# Reading a nanobody interface on MutT

A tryptophan sits in a loop of the 8-oxo-dGTP pyrophosphatase MutT, a NUDIX-family enzyme from Rhodobacterales. What should a nanobody offer that broad ring and the charged residues around it? All structures and binding outcomes here come from computation, with nothing measured in a laboratory.

Target: MSLIKMKHPAFRLEGSRKRDVRTQFGALCFRVNEGRTQVLLITSRTSKRWIIPKGWPMARMTPAEAAATEAFEEGGVEGKTYNICLGLYSYTKLMGAREEDLPCAVSVFPVKVQKVHKDWPEAKERKRRWFTIKKAASLVREPELRKIIKNFDASLLKG

Starting nanobody: QVQLVESGGGLVQPGGSLRLSCAASGFIVRSFYTYAMGWFRQAPGQGLEAVAAISSSGSNTYYADSVKGRFTISRDNSKNTLYLQMNSLRAEDTAVYYCAAGRSAALRGSEFYDYWGQGTLVTVSS

The two are predicted to dock like this:
Amino acid sequence: MSLIKMKHPAFRLEGSRKRDVRTQFGALCFRVNEGRTQVLLITSRTSKRWIIPKGWPMARMTPAEAAATEAFEEGGVEGKTYNICLGLYSYTKLMGAREEDLPCAVSVFPVKVQKVHKDWPEAKERKRRWFTIKKAASLVREPELRKIIKNFDASLLKG
Amino acid sequence: QVQLVESGGGLVQPGGSLRLSCAASGFIVRSFYTYAMGWFRQAPGQGLEAVAAISSSGSNTYYADSVKGRFTISRDNSKNTLYLQMNSLRAEDTAVYYCAAGRSAALRGSEFYDYWGQGTLVTVSS
């Protein structure tokens, strides 16, 4: 449906030139319980850090649809997808000893979770857990992602 | 979980042919046809090289310059199987060949593939 213009925080690229940055789409999966917003974090496969679901652009999908697909594949959740970019963050993807590490920029889209699956594609590779906004922001490593989480206000989303 | 198992490797003389297969299984919610697939190889003492890749629909393919005209990638979505037909084999084609699957629109880089097989050895030698 509509594209909604959102104000984004300034984007910072660590250890990379802008032309070499790879684009990903991430999902800020949230739910509202008794007036409190919680967000879903998952562990990364290798370092076991708390992150949001994210992945590469997918054929025939909008960025928001790709983010929602990763929410299911990596986090086992589905729900309402908003075509609103909450901001961007950067990280460096480790490629192993023989390949240069890959700078990535992640565009973040909200997903209002309506279903939590008990079994999902990456369940054996990843842990998942719900956190308050404040706790989630303290757990993620990327400064821009912390700001995106801290500033997230579910009441501003319609639908 | 998604699992990929390669087969069809072996010893072959220069100029010969081999057909590699990759059997895919373990799709819980998504079917094989939603994944892009690729073949990568690693020669002794060398890095990982993208050989060929094919989009989920089969409409787009990629081939490394070193294999164009000799190798053909194809897929049979009804059998959850990926193929690599390798013709006019050369000694420099000797490598372990890996099947890979991912959800990216981009086909060439190893970073775009989430699932990998264990590999099958192809040796091209007199």
């Amino acid at each position: 449906m509509s594209l909604i213009k959102m104000k984004h925080p300034a984007f910072r690229l660590e250890g990379s030139r802008k032309r070499d940055v790879r684009t990903q789409f991430g999902a800020l999966c949230f739910r509202v319980n008794e007036g409190r917003t919680q967000v879903l974090l998952i562990t990364s496969r290798t370092s076991k850090r708390w992150i949001i679901p994210k992945g590469w652009p997918m054929a025939r999908m909008t960025p928001a649809e790709a983010a929602a697909t990763e929410a299911f594949e990596e986090g086992g959740v589905e729900g309402k997808t908003y075509n609103i970019c909450l901001g961007l963050y950067s990280y460096t993807k480790l490629m192993g000893a023989r390949e240069e590490d890959l700078p990535c920029a992640v565009s973040v889209f909200p997903v209002k979770v309506q279903k939590v699956h008990k079994d999902w594609p990456e369940a054996k590779e990843r842990k998942r857990r719900w956190f308050t906004i404040k706790k989630a922001a303290s757990l993620v490593r990327e400064p821009e992602l912390r700001k995106i989480i801290k500033n997230f206000d579910a009441s501003l989303l319609k639908g | 979980q998604v699992q990929l198992v390669e087969s069809g490797g072996g010893l072959v003389q220069p100029g010969g042919s081999l057909r590699l297969s990759c059997a895919a299984s373990g799709f819980i919610v998504r079917s094989f046809y939603t994944y892009a697939m690729g073949w990568f190889r690693q020669a002794p003492g060398q890095g990982l090289e993208a050989v060929a890749a094919i989009s989920s629909s089969g409409s787009n393919t990629y081939y490394a310059d070193s294999v164009k005209g000799r190798f053909t990638i194809s897929r049979d979505n009804s059998k959850n199987t990926l193929y690599l037909q390798m013709n006019s084999l050369r000694a420099e084609d000797t490598a372990v060949y890996y099947c890979a699957a991912g959800r990216s629109a981009a086909l060439r880089g190893s970073e775009f593939y989430d699932y990998w097989g264990q590999g099958t050895l192809v040796t091209v030698s007199s």

Numbering runs sequentially along each chain, without an antibody scheme. The tryptophan is target W56, and the nanobody's CDR3 loop lies against it, while CDR1 meets the target helix carrying F72 and E73. Every mutation is in the nanobody, and each variant is compared with the parent sequence, the best design so far.

## 1. I28P, R103K, S104P

What happens with I28P in CDR1 and R103K and S104P in CDR3?

Prediction: binding is reduced, and the model cannot place the nanobody reliably. In the parent, I28 grazes target D119 and W120, S104 rests on target W56, and R103 forms salt bridges with target E70, E73 and E122. Lysine may span those glutamates less well, and prolines restrict the backbone, but the effects cannot be separated.

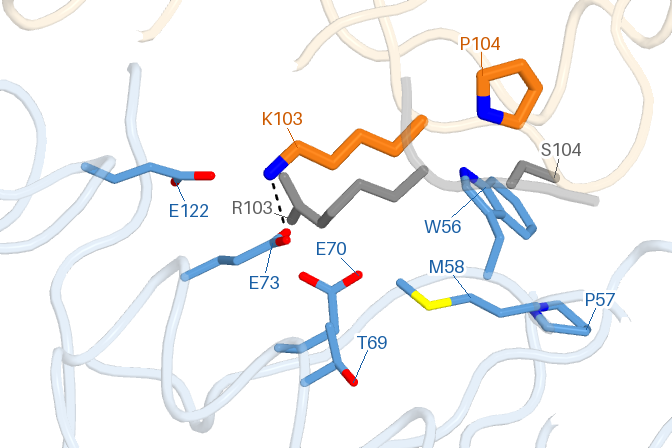
R103K and S104P are shown near target W56, E70, E73 and E122, with old side chains gray, new ones orange and target residues blue. These views use one predicted model apiece and draw its polar contacts as dashes; the text goes by what most predictions agree on, which may be fewer bonds.

## 2. S110Y, F112M, Y115H

How does CDR3 respond to S110Y, F112M and Y115H?

Prediction: the trio reduces modelled binding and leaves the pose uncertain. The parent's S110 hydrogen-bonds to target E99, F112 lies against target W56, and Y115 skims target R45 and E122. Any of these replacements could be responsible.

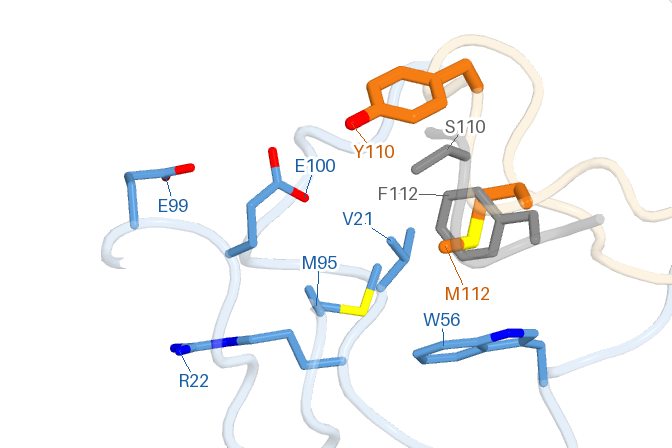
F112M and S110Y appear with target R22, W56, M95 and E99.

## 3. Y115S

What does Y115S do alone?

Prediction: computed binding is reduced, with no dependable pose. The tyrosine's faint contacts with target R45 and E122 hardly explain this; perhaps its ring also supports the shape of CDR3.

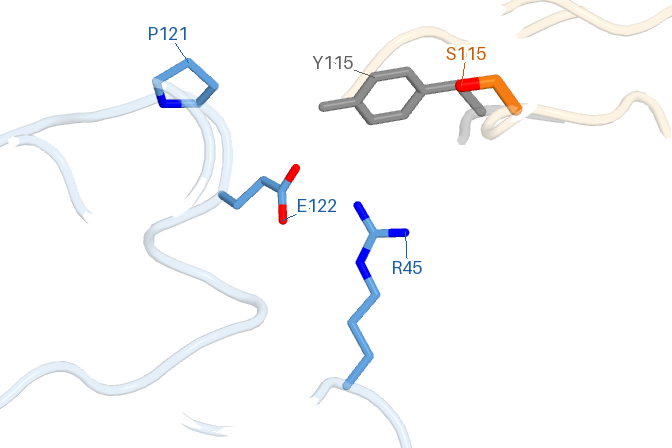
Y115S is drawn beside target R45, P121 and E122.

## 4. N60D

What about N60D, in CDR2?

Prediction: binding is improved in the model, and N60D joins the parent sequence. The mutation adds a negative charge with little change in size. Neither residue touches the target consistently, so contacts do not explain the gain.

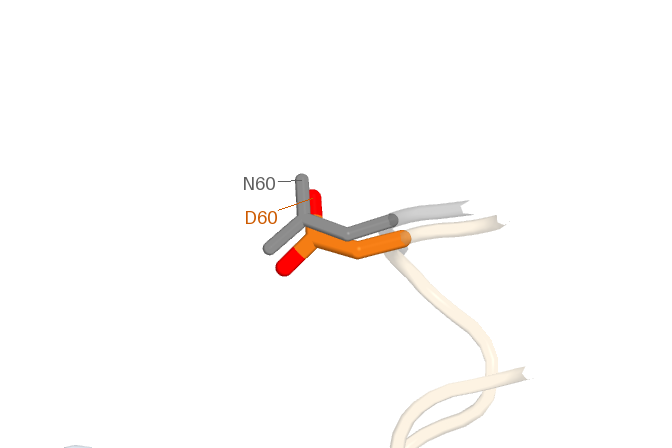
N60D is shown with no target residue close enough to draw.

## 5. S104M

What follows when S104M lengthens a CDR3 side chain?

Prediction: expected binding is greatly reduced, and no reliable pose emerges. Serine sits against target W56. Methionine often suits aromatic rings, but here it probably lacks room.

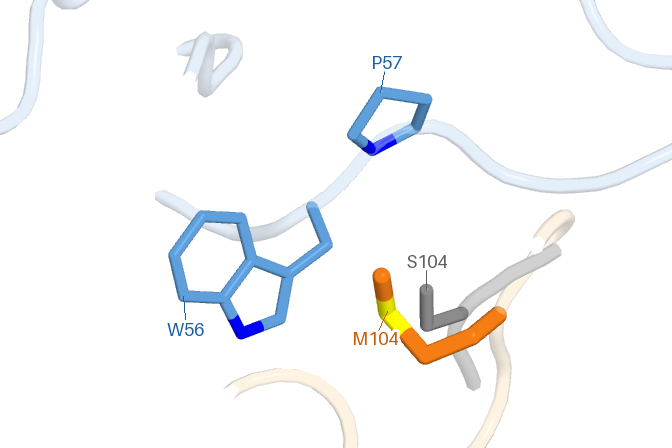
S104M appears next to target W56 and P57.

## 6. A105D, R108G, F112Y

How do A105D, R108G and F112Y fare together in CDR3?

Prediction: modelled binding is sharply reduced, and placement becomes uncertain. The parent's A105 nestles against target M58 and A59 and makes a backbone hydrogen bond with target P57. F112 touches target W56, while R108 has no regular partner. Added charge or a hydroxyl might disturb these nonpolar contacts, though no mutation is isolated.

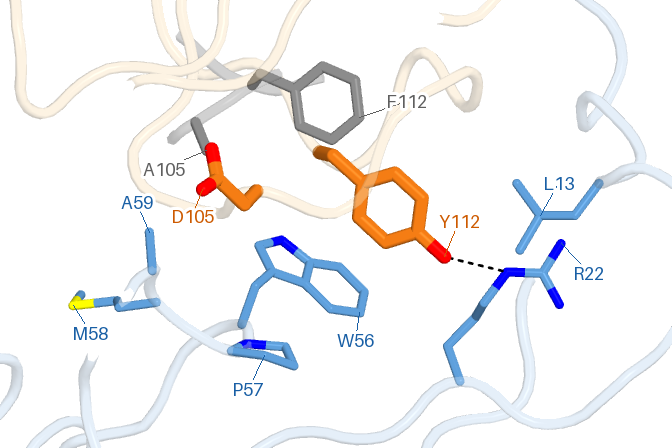
A105D and F112Y are shown with target W56, P57, M58 and A59.

## 7. S104F

What if S104F introduces an aromatic ring?

Prediction: binding is much reduced, with no trustworthy computed pose. Phenylalanine could in principle stack on target W56, but the space that serine occupies seems too tight for it.

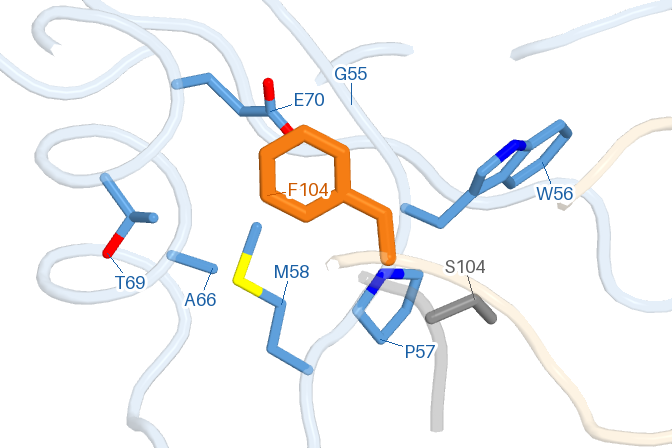
S104F, laid onto the parent's pose, is drawn among target W56, P57, M58 and E70.

## 8. F112I

How does F112I, exchanging one hydrophobic residue for another, affect the design?

Prediction: the exchange strongly reduces predicted binding, and the pose is unresolved. Phenylalanine offers target W56 a flat aromatic surface that branched isoleucine presumably cannot reproduce.

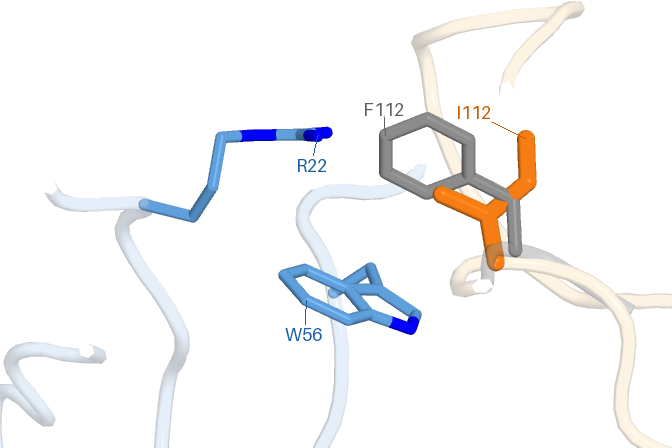
F112I appears beside target R22 and W56.

## 9. I28V, T34R, R108G

What comes of combining I28V and T34R in CDR1 with R108G in CDR3?

Prediction: computed binding is improved, and all three mutations are carried forward. Where I28 brushes target D119, V28 rests on target P121. Unlike T34, R34 forms a salt bridge with target E73, while nanobody R30 loses its hold on that glutamate. Position 108 has no lasting contact before or after. The new bridge may help, but the credit belongs to the set.

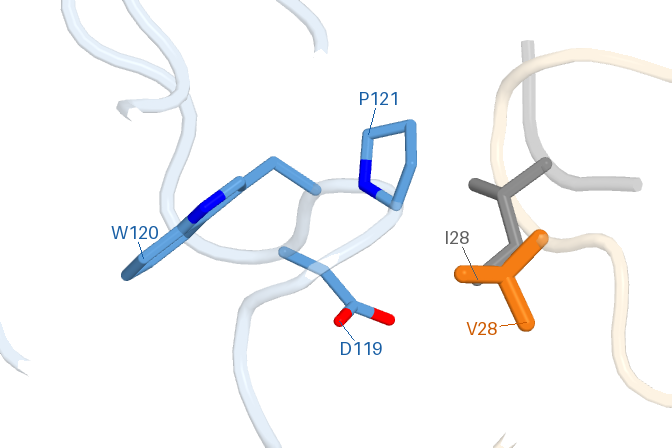
I28V is shown with target D119, W120 and P121.

## 10. S104L

How does the new parent take S104L?

Prediction: modelled binding is greatly reduced, without a credible pose. Leucine, methionine and phenylalanine all exceed serine in size, suggesting crowding against target W56 as their shared problem.

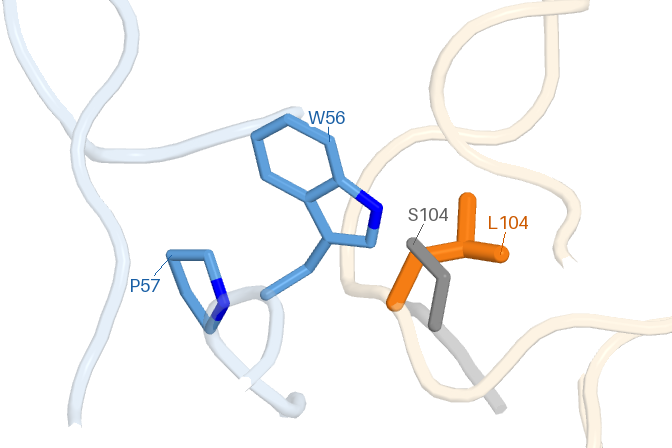
S104L is drawn with target W56 and P57.

## 11. D114E

What changes when D114E extends a CDR3 acid by one carbon?

Prediction: expected binding is essentially unchanged, and the parent keeps D114. Aspartate by now forms a salt bridge with target R45; glutamate touches R45 without it. Nanobody Y115 gains a hydrogen bond to that arginine, and nanobody R103 brings a like charge near it. These effects may roughly cancel.

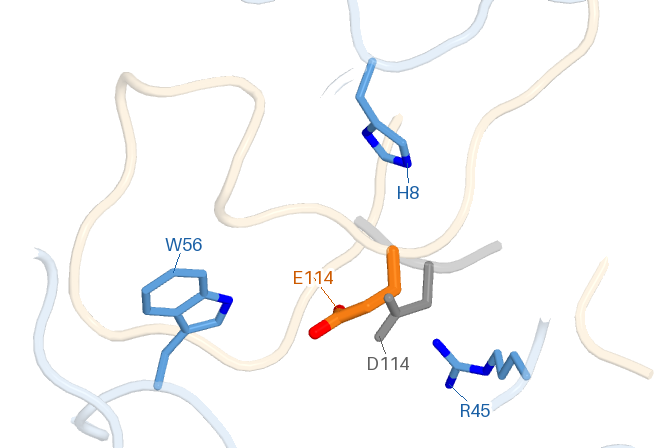
D114E appears with target H8, R45 and W56.

## 12. E111Y

What happens when E111Y trades a CDR3 acid for a ring?

Prediction: binding is reduced in the model, and the pose shifts. Both residues touch target W56, M95 and L102 and keep a backbone hydrogen bond with W56. However, the salt bridge to target R22 gives way to a hydrogen bond and packing, which apparently do not repay the lost charge pairing.

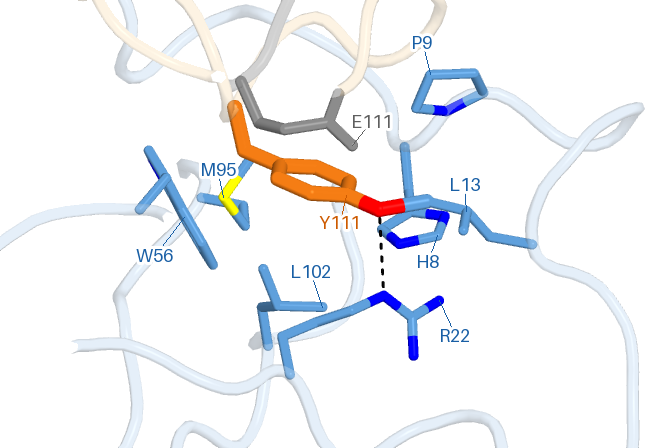
E111Y is shown among target R22, W56, M95 and L102.

## 13. R34N

What is the effect of R34N in CDR1?

Prediction: this mutation reduces computed binding. The salt bridge to target E73 disappears, and asparagine finds no stable partner. Nanobody V29 gains contact with target W120 and P121, and nanobody R30 with target E73, seemingly too little to replace arginine's reach and charge.

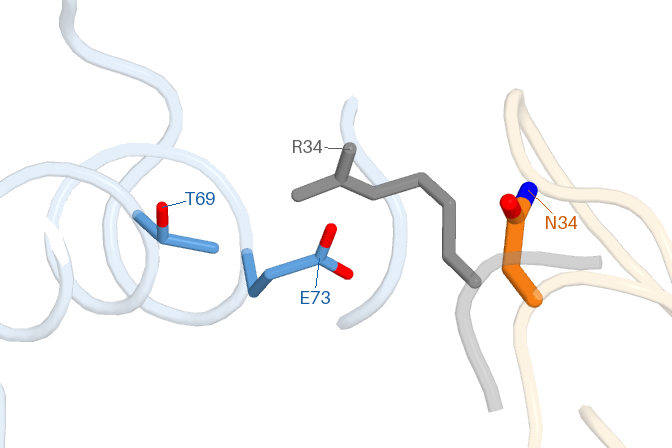
R34N is drawn near target T69 and E73.

## 14. Y115H

How does Y115H fare by itself?

Prediction: modelled binding is reduced, and the nanobody moves. In this parent, Y115 lies against target E125 and hydrogen-bonds to it. Histidine instead bonds to target R45 and touches E122. Nanobody V28 also gains contact with target W120, and nanobody Y35 a hydrogen bond to target E73. As with Y115S, tyrosine's size may be what is missed.

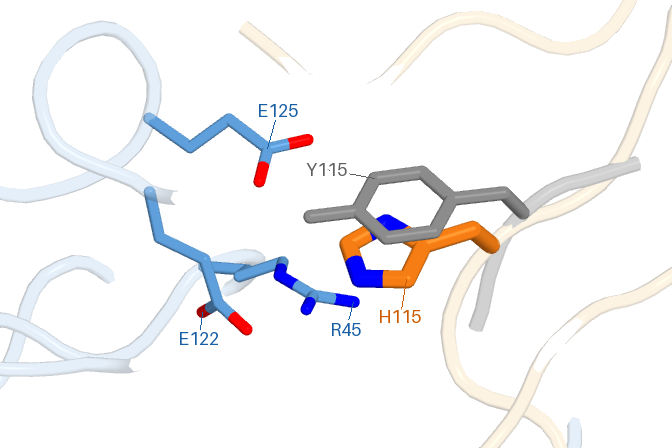
Y115H appears with target R45, E122 and E125.

## 15. V29Y, R30Y, Y115T

What results from V29Y and R30Y in CDR1, plus Y115T in CDR3?

Prediction: expected binding is reduced, in a shifted pose. Y29 keeps valine's contact with target F72 and adds W120 and P121, while Y30 hydrogen-bonds to target E73 from a previously unengaged position. But T115 loses target E125, and salt bridges vanish from nanobody R34 to target E73 and from nanobody R103 to target E70 and E74. Together, these losses may outweigh the added packing.

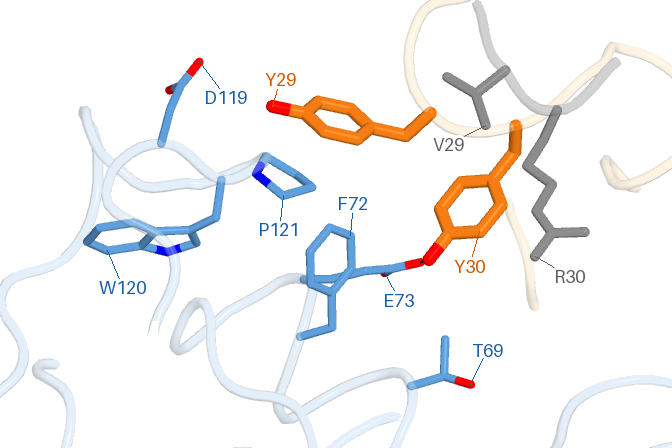
V29Y and R30Y are shown with target F72, E73, W120 and P121, the old binder laid onto the new pose.

## 16. Y33R

What does Y33R do in CDR1?

Prediction: computed binding is improved, and Y33R enters the parent sequence. Neither residue contacts the target steadily. Nearby, nanobody V29 gains target W120 and P121, and nanobody R30 regains its salt bridge with target E73, suggesting an indirect effect through loop shape or charge.

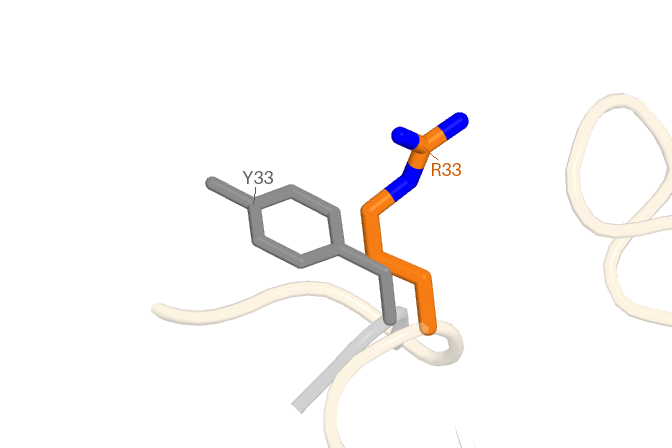
Y33R is shown without target residues, none being near enough to draw.

## 17. R34N, Y62L, R103E

What happens with R34N, Y62L and R103E, one in each CDR?

Prediction: modelled binding is severely reduced, with no settled pose. In this parent, R34 only grazes target E73, and Y62 has no consistent contact. R103 bridges target E70, E73 and E122, so reversing its charge is the likeliest cause, although this variant does not isolate it.

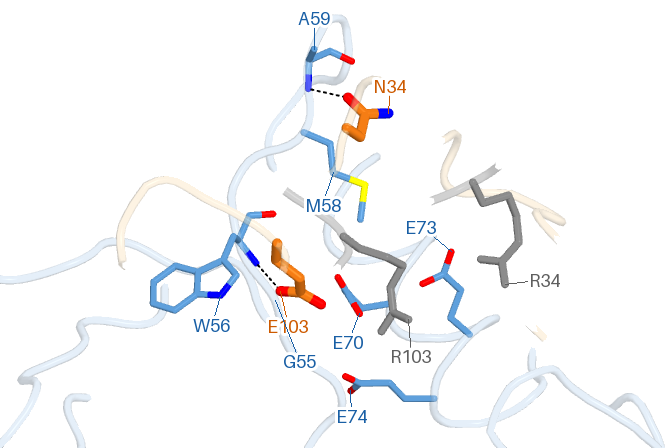
R103E and R34N appear with target M58, E70, E73 and E74.

## What the target asks of a binder

The best design is variant 16, which carries I28V, Y33R, T34R, N60D and R108G. Its predicted binding is greatly improved over the start, and its interface is modelled with moderate confidence.

Final nanobody: QVQLVESGGGLVQPGGSLRLSCAASGFVVRSFRRYAMGWFRQAPGQGLEAVAAISSSGSDTYYADSVKGRFTISRDNSKNTLYLQMNSLRAEDTAVYYCAAGRSAALGGSEFYDYWGQGTLVTVSS

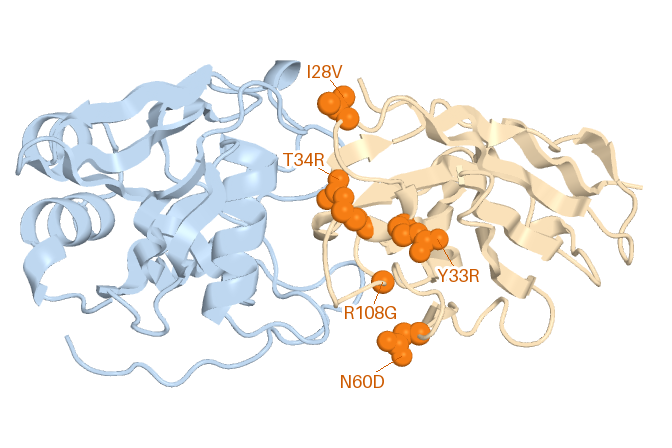
The final complex shows the target in pale blue and the nanobody in pale orange, with side chains that differ from the start as orange spheres.

Around target W56, the predictions favor a small serine at nanobody position 104 and phenylalanine at 112. Nanobody A105 fits along target P57 to A59, and nanobody S110 bonds to target E99, though neither is varied alone.

Farther out, they favor complementary charges: nanobody R103 among the target's glutamates, nanobody E111 facing target R22, and either acid at position 114 beside target R45. Tyrosine is preferred at 115, where it reaches target E125. In CDR1, they favor arginines near target E73, with nanobody V29 against target F72, W120 and P121. Nanobody R33 and D60 appear to help without steady contact.

The changes to avoid, on these predictions, are bulk at 104, loss of the ring at 112, smaller residues at 115, and extra aromatic packing that comes at the cost of salt bridges.